Side-chain edits in an antibody Fv against an Evansella transcriptional regulator

Target, a transcriptional regulator from Evansella (possibly one domain of it): MEKFFQKAQFSGQPIMIMYLSQKGMVTKRLVSVEHINGDSILGFCHLRKAKRRFLLDNILAALPPTSIEIKEYMNVVTKSI

Starting antibody Fv: VH: QVQLVQSGAEVKKPGSSVKVSCKASGGNFRRSQISWVRQAPGQGLEWMGWIIVNKSLTNYAQKFQGRVIITADESSNTAYMELNSLKSEDTAVYYCAKEEPSGYFFVGSSATGGLDIWGQGTMVTVSS VL: DIVLTQTPLSLPVSLGDQASISCRSSQSLDESSGYTFLHWYLQKPGQSPKLLIYKVSNRASGVPDRFSGSGSGTDFTLKISRVEAEDLGVYFCSQGEILGSTTFGAGTKLELK

The two are predicted to dock like this:
């Protein structure tokens, strides 16, 4: 897992994560990884349009986004200022 | 390298319960998704549910909802499947299985999304 | 609930034959992530199932290149270019997206004529 996030950080490519919230809900998040700590990542969450800390233990899956997913999330950023 | 070893065969009476164990060696048990699949004699494979070990997050097949309880113990690297209110049609071989690498699908990891590692199976016979 | 229908249920062959097994789903298996989680397992007599093909067309480690998978949407196929004795057994297709439910086809028994 950590090597996957390190590659995403270095390349600047966003990743799609399935994240378990404190409320026990699993949600998809498009994230640009900025920094990796021992037990968390700091990244820009394209859904929230904000930097967020994601605990590695709560990342249940991480996948490359499709071109459609990148377009949809990035277009929402540019349209919803 | 990763192995799943299951508890031995059991003979049960209708209306009783069975609890099958699945001990993992190698890999990262804590971050594993452990699935349970059964096979009645001469029949196909039937998915029962899974657990994500470190989150105690479960998903059960609708057919078994209310009768199956899947748990895990991180200290012993062991997952459990308990099936209650046994009937003769519950006679089957019960398998535990998991994906490698443990628990998560990642790009470039060669993760399959399927069940790479299977236990040897546990025969449960339900007869009066 | 997604239903997988395998055909045929029994496939008698001679060694060296080409074999083809179909798996049809009740719903499209295309995923928004660009992956289709359709897999094939082989269960040899007296053994646990073993992963053979994952994500439609990818061979699992150690699987010979005479096995190939293909398909999209609702229609998927496993082919064996030249059947060998170690290929005999029951083939199951399965589907299941990440963190979802899993379903299996009923199986196809590959057996000698």

H: and L: mark the binder's heavy and light chains, and residues without a prefix are the target's. Numbering is sequential along each chain. All structures and effects on binding here were computed, and none was measured.

The site included a short helix (L56, D57, N58), the connecting I59, a hydrophobic strand (L60 to L63) and the loop after it (P64 to T66), along with strand residues M18 and L20 and the N-terminal region. Initially, H:R30 and H:R31 formed salt bridges with D57, with H:K55 alongside. CDR-H3 lay against the hydrophobic strand, M1 and F4, while the light chain touched M18, L60, L63 and T66. Each variant was made from, and compared with, the best design up to that point, called the parent sequence.

1. According to the prediction, H:K55S made the binder worse at holding the target. This CDR-H2 lysine had rested against L20, D57 and N58 and hydrogen-bonded to N58, whereas serine only grazed L20. H:N54 gained a hydrogen bond to the D57 backbone, and H:V107 left F4. Serine was probably too short to replace lysine's contacts, so lysine stayed.

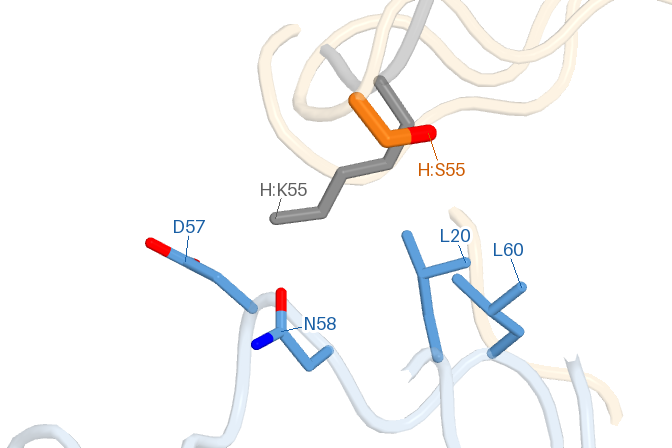
H:K55S beside L20, D57, N58 and L60, with the old side chain gray, the new one orange and target residues blue, as in the other close-ups. Each close-up shows one of several predicted models, with close polar atoms joined by dashes; the description keeps to bonds found in a majority of the models.

2. Carrying H:G103A, the binder was about unchanged in predicted binding. The CDR-H3 glycine had no consistent target contact, and alanine just brushed A61. There seemed to be room for a methyl group but little for it to do, and the edit was not kept.

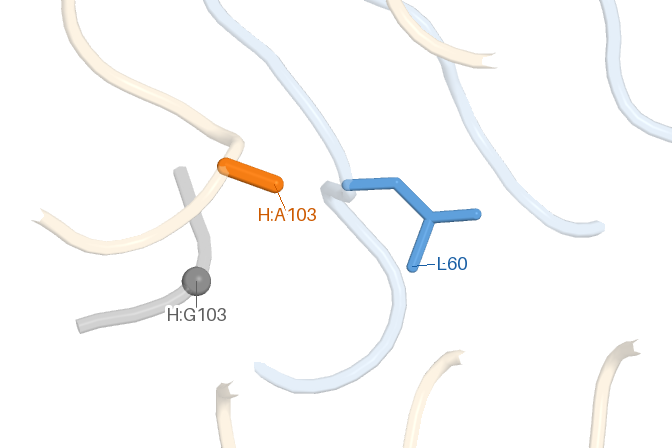
H:G103A with target L60.

3. Relative to the parent sequence, H:Y104W made the modelled interaction neither stronger nor weaker. In CDR-H3, tyrosine had lain against M1, I59 and L60, while tryptophan kept only L60. An aromatic ring against L60 may have been enough in this pose. The parent sequence kept its tyrosine.

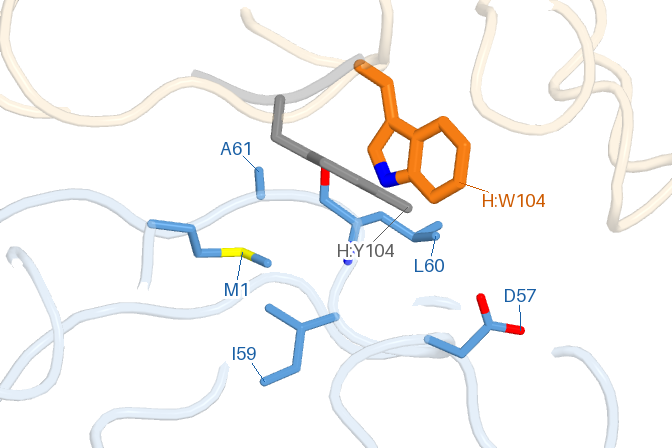
H:Y104W among M1, D57, I59, L60 and A61.

4. The H:N54S/H:G103R variant showed essentially unchanged predicted binding. Serine gave up the asparagine's light touch on D57 from CDR-H2, while the new arginine hydrogen-bonded to the D57 backbone. H:V107 lost F4. Gains and losses may have cancelled, or all been minor, and neither edit was carried forward.

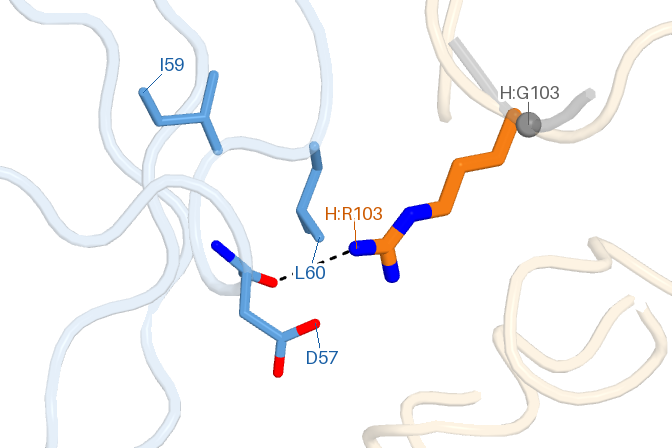
H:G103R with D57, I59 and L60.

5. H:L57W/H:F105L was predicted to be unfavorable. H:L57 in CDR-H2 had skimmed V26 and L60, and H:F105 in CDR-H3 had contacted L63 and made a main-chain hydrogen bond with A62. The variant could not be placed reliably on the target, so its contacts were unknown. The bulky tryptophan may have crowded the interface, but the pair did not reveal which edit was responsible. Both were dropped.

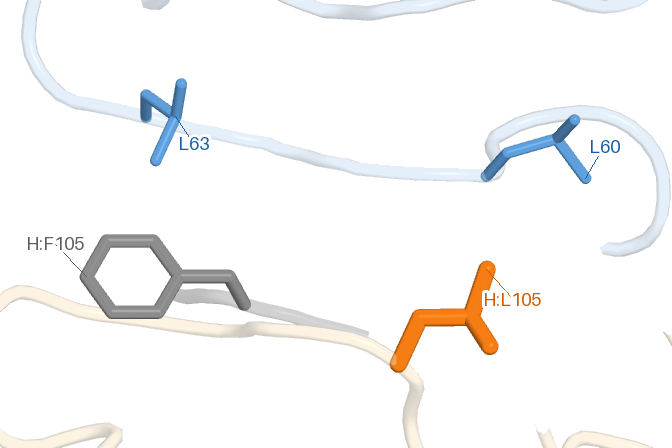
H:F105L near L60 and L63, with the variant overlaid on the earlier design's pose.

6. L:L99Q gave a much worse binder in the model. This CDR-L3 leucine had sat against M18 and L60, and with glutamine no dependable binding arrangement emerged. A polar amide between two greasy side chains would lose its water without finding good hydrogen-bond partners, which plausibly explained the large drop. Leucine was retained.

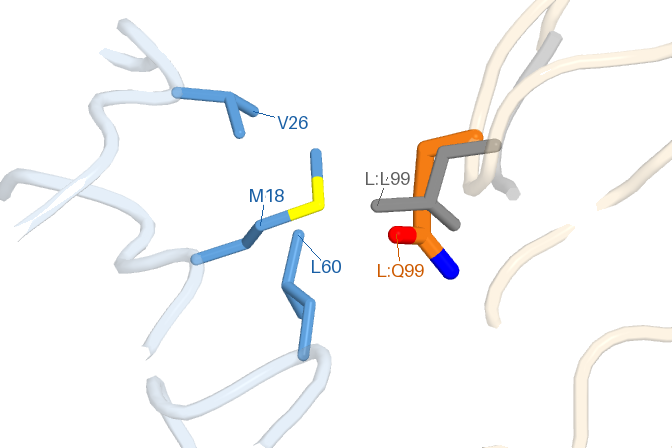
L:L99Q with M18, V26 and L60.

7. H:N54R was predicted to make the binder better at holding the target. Where asparagine had only grazed D57, arginine hydrogen-bonded to the backbones of D57 and I59. H:I52 also came against L60, although H:R31 lost its D57 salt bridge and H:V107 lost F4. Arginine's length and multiple donors suit exposed carbonyls at the end of a helix. Bonds to the D57 backbone had brought no net gain in variants 1 and 4, so the additional I59 bond or the L60 contact may have mattered. This became the parent sequence.

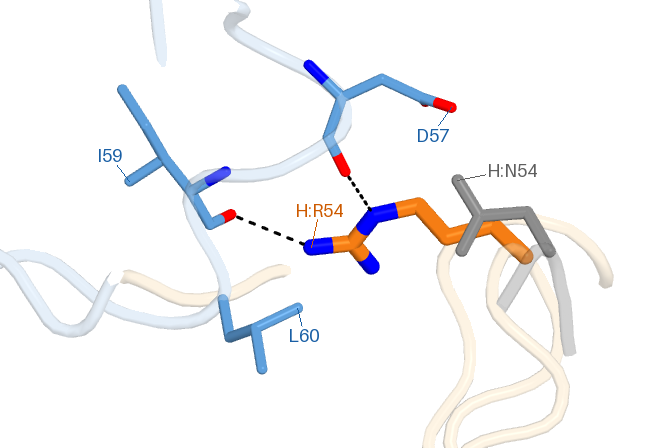
H:N54R with D57, I59 and L60.

8. With H:R30L/H:Y104F, the binder was impaired in predicted binding. Leucine in CDR-H1 lost the arginine's salt bridge to D57 and found no lasting contact. Phenylalanine kept the tyrosine's contacts with M1, I59 and L60 and spread onto F5, A61 and A62, but the main-chain hydrogen bond that H:Y104 by then made to A62 disappeared. H:I52 also left L60. The lost polar bonds may have outweighed the wider hydrophobic contact, though neither edit was tested alone. The pair was discarded.

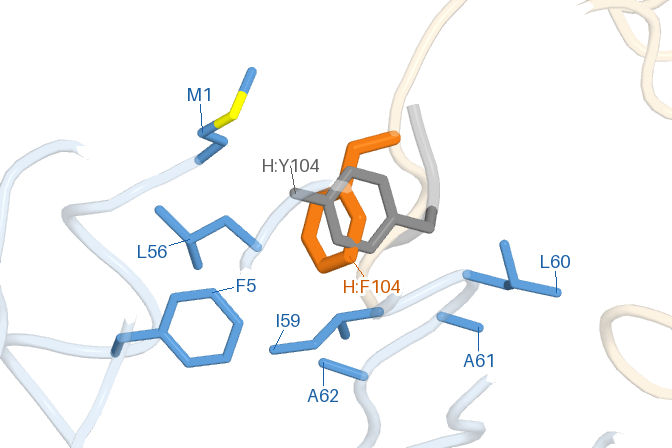
H:Y104F among M1, F5, L56, I59, L60, A61 and A62.

9. H:K55L made the computed interaction far weaker than the parent sequence's. Lysine now had a salt bridge to D57 on top of its N58 hydrogen bond and its contact with L20. The leucine variant had no trustworthy bound structure to inspect. Leucine can form neither polar bond, which was a likely cause, and it was not adopted.

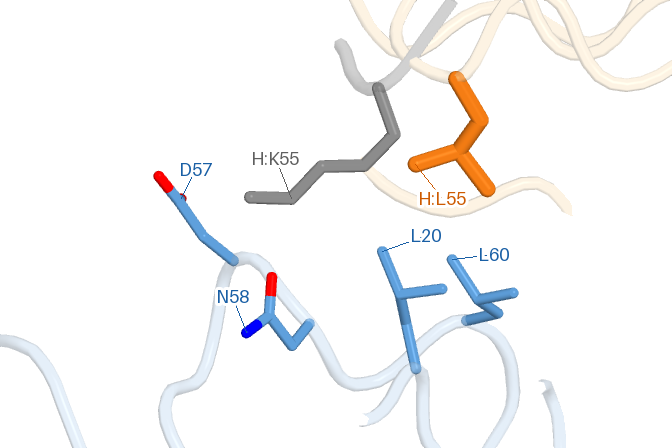
H:K55L with L20, D57, N58 and L60.

10. The H:F105Y variant showed about the same predicted binding as the parent sequence. Phenylalanine had been lying against M1 and A62, and tyrosine instead made a main-chain hydrogen bond with A62. That bond did not involve the added hydroxyl, so it suggested a small shift of the loop. The edit was not kept.

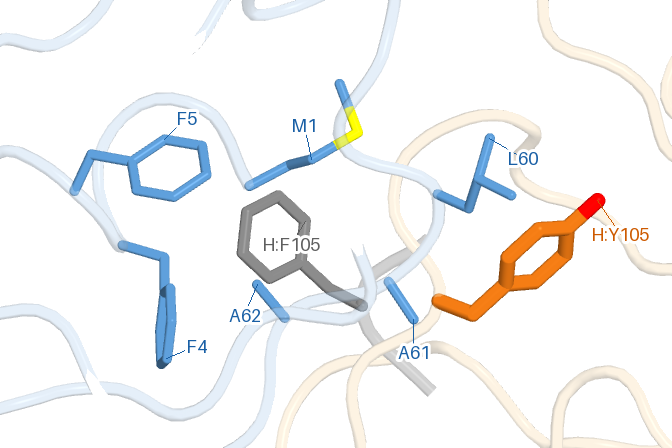
H:F105Y among M1, F4, F5, L60, A61 and A62.

11. H:F105I had no appreciable effect in the prediction. Isoleucine only brushed A61 and A62, giving up the ring's firmer contact with M1 and A62. That this cost so little suggested the ring contributed little here. The parent sequence stayed as it was.

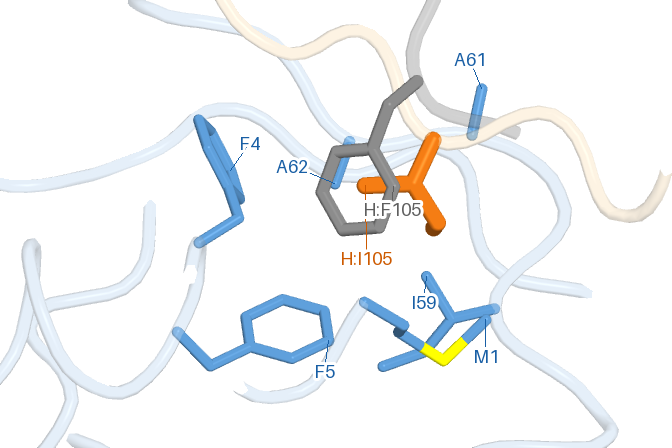
H:F105I among M1, F4, F5, I59, A61 and A62.

12. L:G34S gave a better binder in the model. The CDR-L1 glycine had made only glancing contact with T66. Serine settled against P64 and hydrogen-bonded to its backbone, while L:I98 lost contact with L63. Proline's backbone offers a carbonyl but no NH, so a small donor was a sensible match, and serine may also have steadied the binder loop. The edit joined H:N54R in the parent sequence.

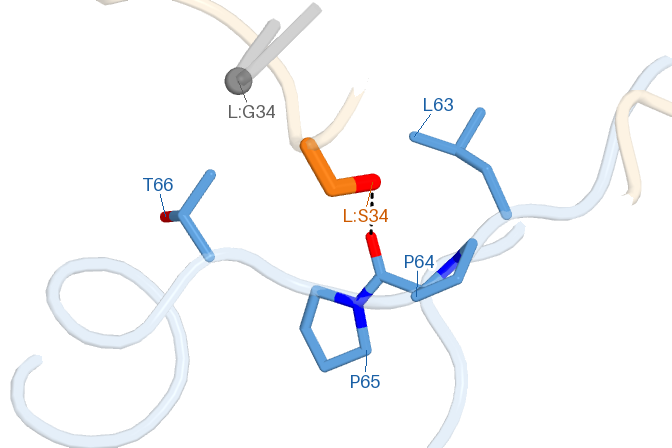
L:G34S with L63, P64, P65 and T66.

13. By the prediction, L:Y35F left the binder no better or worse at holding the target. The CDR-L1 tyrosine had rested on P64, and phenylalanine touched both L63 and P64. Aromatic rings sit well against proline, and the hydroxyl appeared dispensable. Tyrosine stayed.

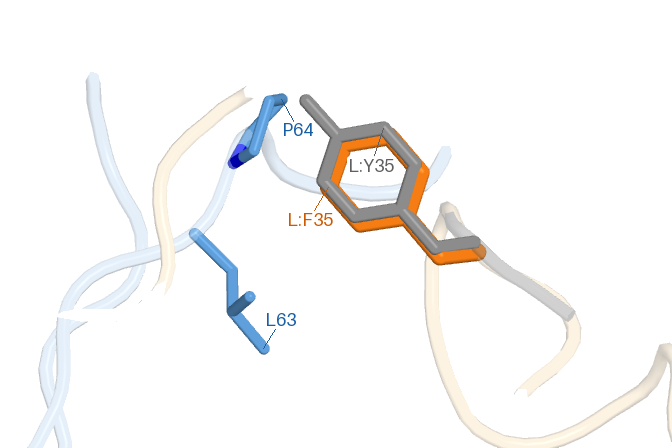
L:Y35F with L63 and P64.

14. Carrying H:K55I, the binder was impaired in modelled binding. Isoleucine contacted L20 and L60 but lost lysine's bonds to D57 and N58. H:R54 moved against D57 and bonded to N58 while letting go of the I59 backbone. H:I52 left L60, and H:V107 reached M1. The rearrangement apparently did not replace lysine's polar contacts, and the edit was dropped.

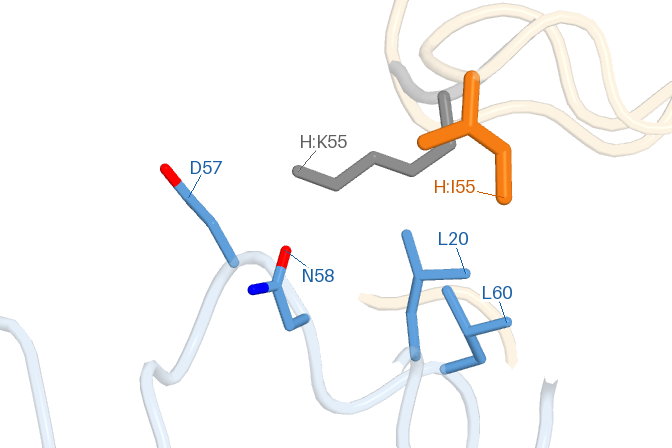
H:K55I with L20, D57, N58 and L60.

15. Relative to the parent sequence, H:E100Q/H:F105G made the predicted interaction stronger. Neither glutamate nor glutamine at H:100 in CDR-H3 had a persistent target contact. H:F105 by then only skimmed M1, I59, L60 and A61, and glycine just grazed L60, so these contacts did not explain the gain. Removing a negative charge might have eased the approach to D57, or glycine might have let the loop settle differently, but neither edit was isolated. Both were carried forward.

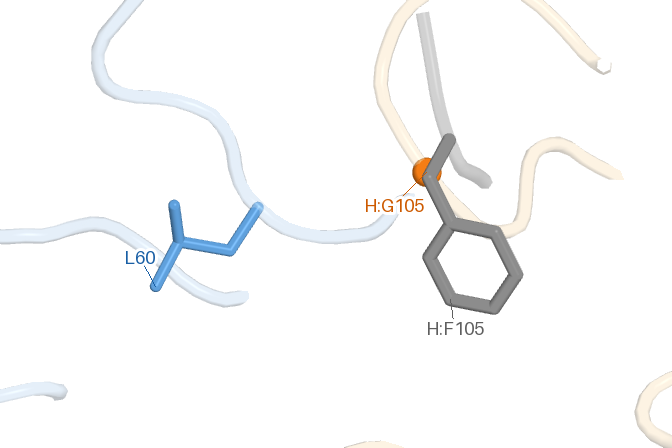
H:F105G with target L60.

16. The H:Q33E variant showed reduced predicted binding. This CDR-H1 position made no regular target contact with either side chain, so contacts offered no explanation. An added negative charge near the arginines facing D57 was one possible cause. Glutamine was retained.

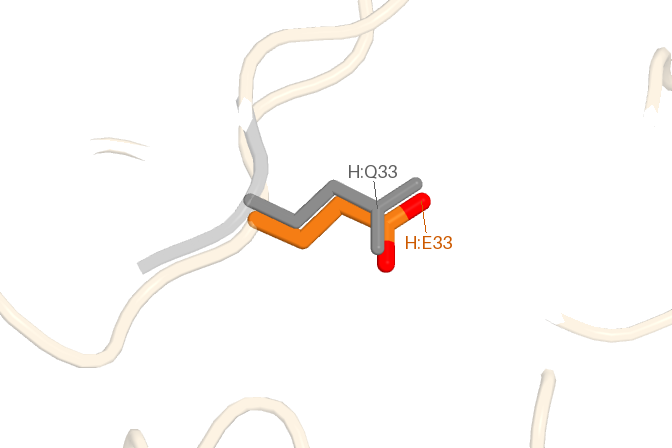
H:Q33E, with no target residue close enough to be drawn.

17. H:K55R was unfavorable in the prediction. Arginine kept the L20 contact and the N58 hydrogen bond, but lost lysine's contact and salt bridge with D57. Positive charge alone was therefore not enough in the model, and lysine's slimmer tip probably fitted between D57 and N58 better. Lysine stayed.

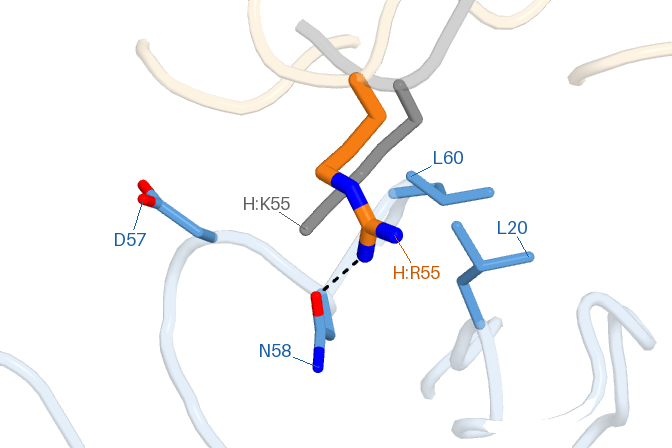
H:K55R with L20, D57, N58 and L60.

The best design carried H:N54R/H:E100Q/H:F105G/L:G34S. It was predicted to bind far better than the start, with moderate confidence in its modelled interface.

Final sequence: VH: QVQLVQSGAEVKKPGSSVKVSCKASGGNFRRSQISWVRQAPGQGLEWMGWIIVRKSLTNYAQKFQGRVIITADESSNTAYMELNSLKSEDTAVYYCAKEQPSGYGFVGSSATGGLDIWGQGTMVTVSS VL: DIVLTQTPLSLPVSLGDQASISCRSSQSLDESSSYTFLHWYLQKPGQSPKLLIYKVSNRASGVPDRFSGSGSGTDFTLKISRVEAEDLGVYFCSQGEILGSTTFGAGTKLELK

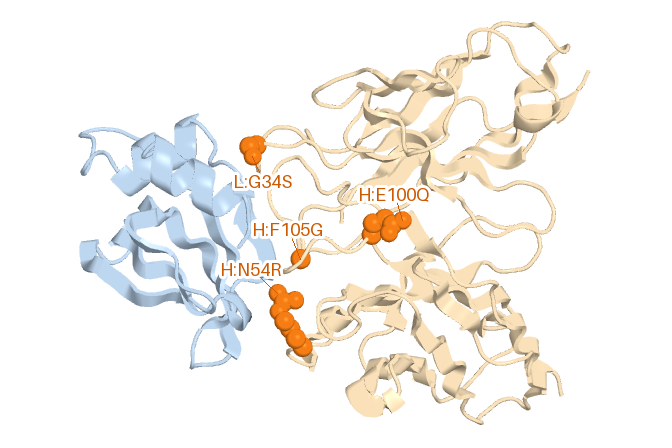
The whole final complex, with the target pale blue, the binder pale orange and side chains that differ from the start as orange spheres.

Overall, the predictions favored positively charged donors around D57, N58 and I59. H:K55 was the best-supported requirement, contacting L20 while bonding to D57 and N58, and serine, leucine, isoleucine and arginine all did worse. Beside it, the model preferred arginine at H:54 for the D57 and I59 backbones. H:R30 supplied another salt bridge, although its value was never isolated.

The neighboring surface appeared to want hydrophobic side chains, above all L:L99 against M18 and L60, accompanied in the final model by H:I52 on L60, L:I98 on M18 and H:V107 on F4. At P64, the predictions favored a small donor at L:34 and accepted either aromatic ring tried at L:35. CDR-H3 ended with H:Y104 against L56 and D57 and with H:F106 and H:G108 making main-chain hydrogen bonds to A62, and it needed no large side chain at H:105.

The predictions argued against replacing H:K55, putting a polar amide at L:99 or adding an acid at H:33. Extra bulk at H:103 or H:104 brought no predicted gain.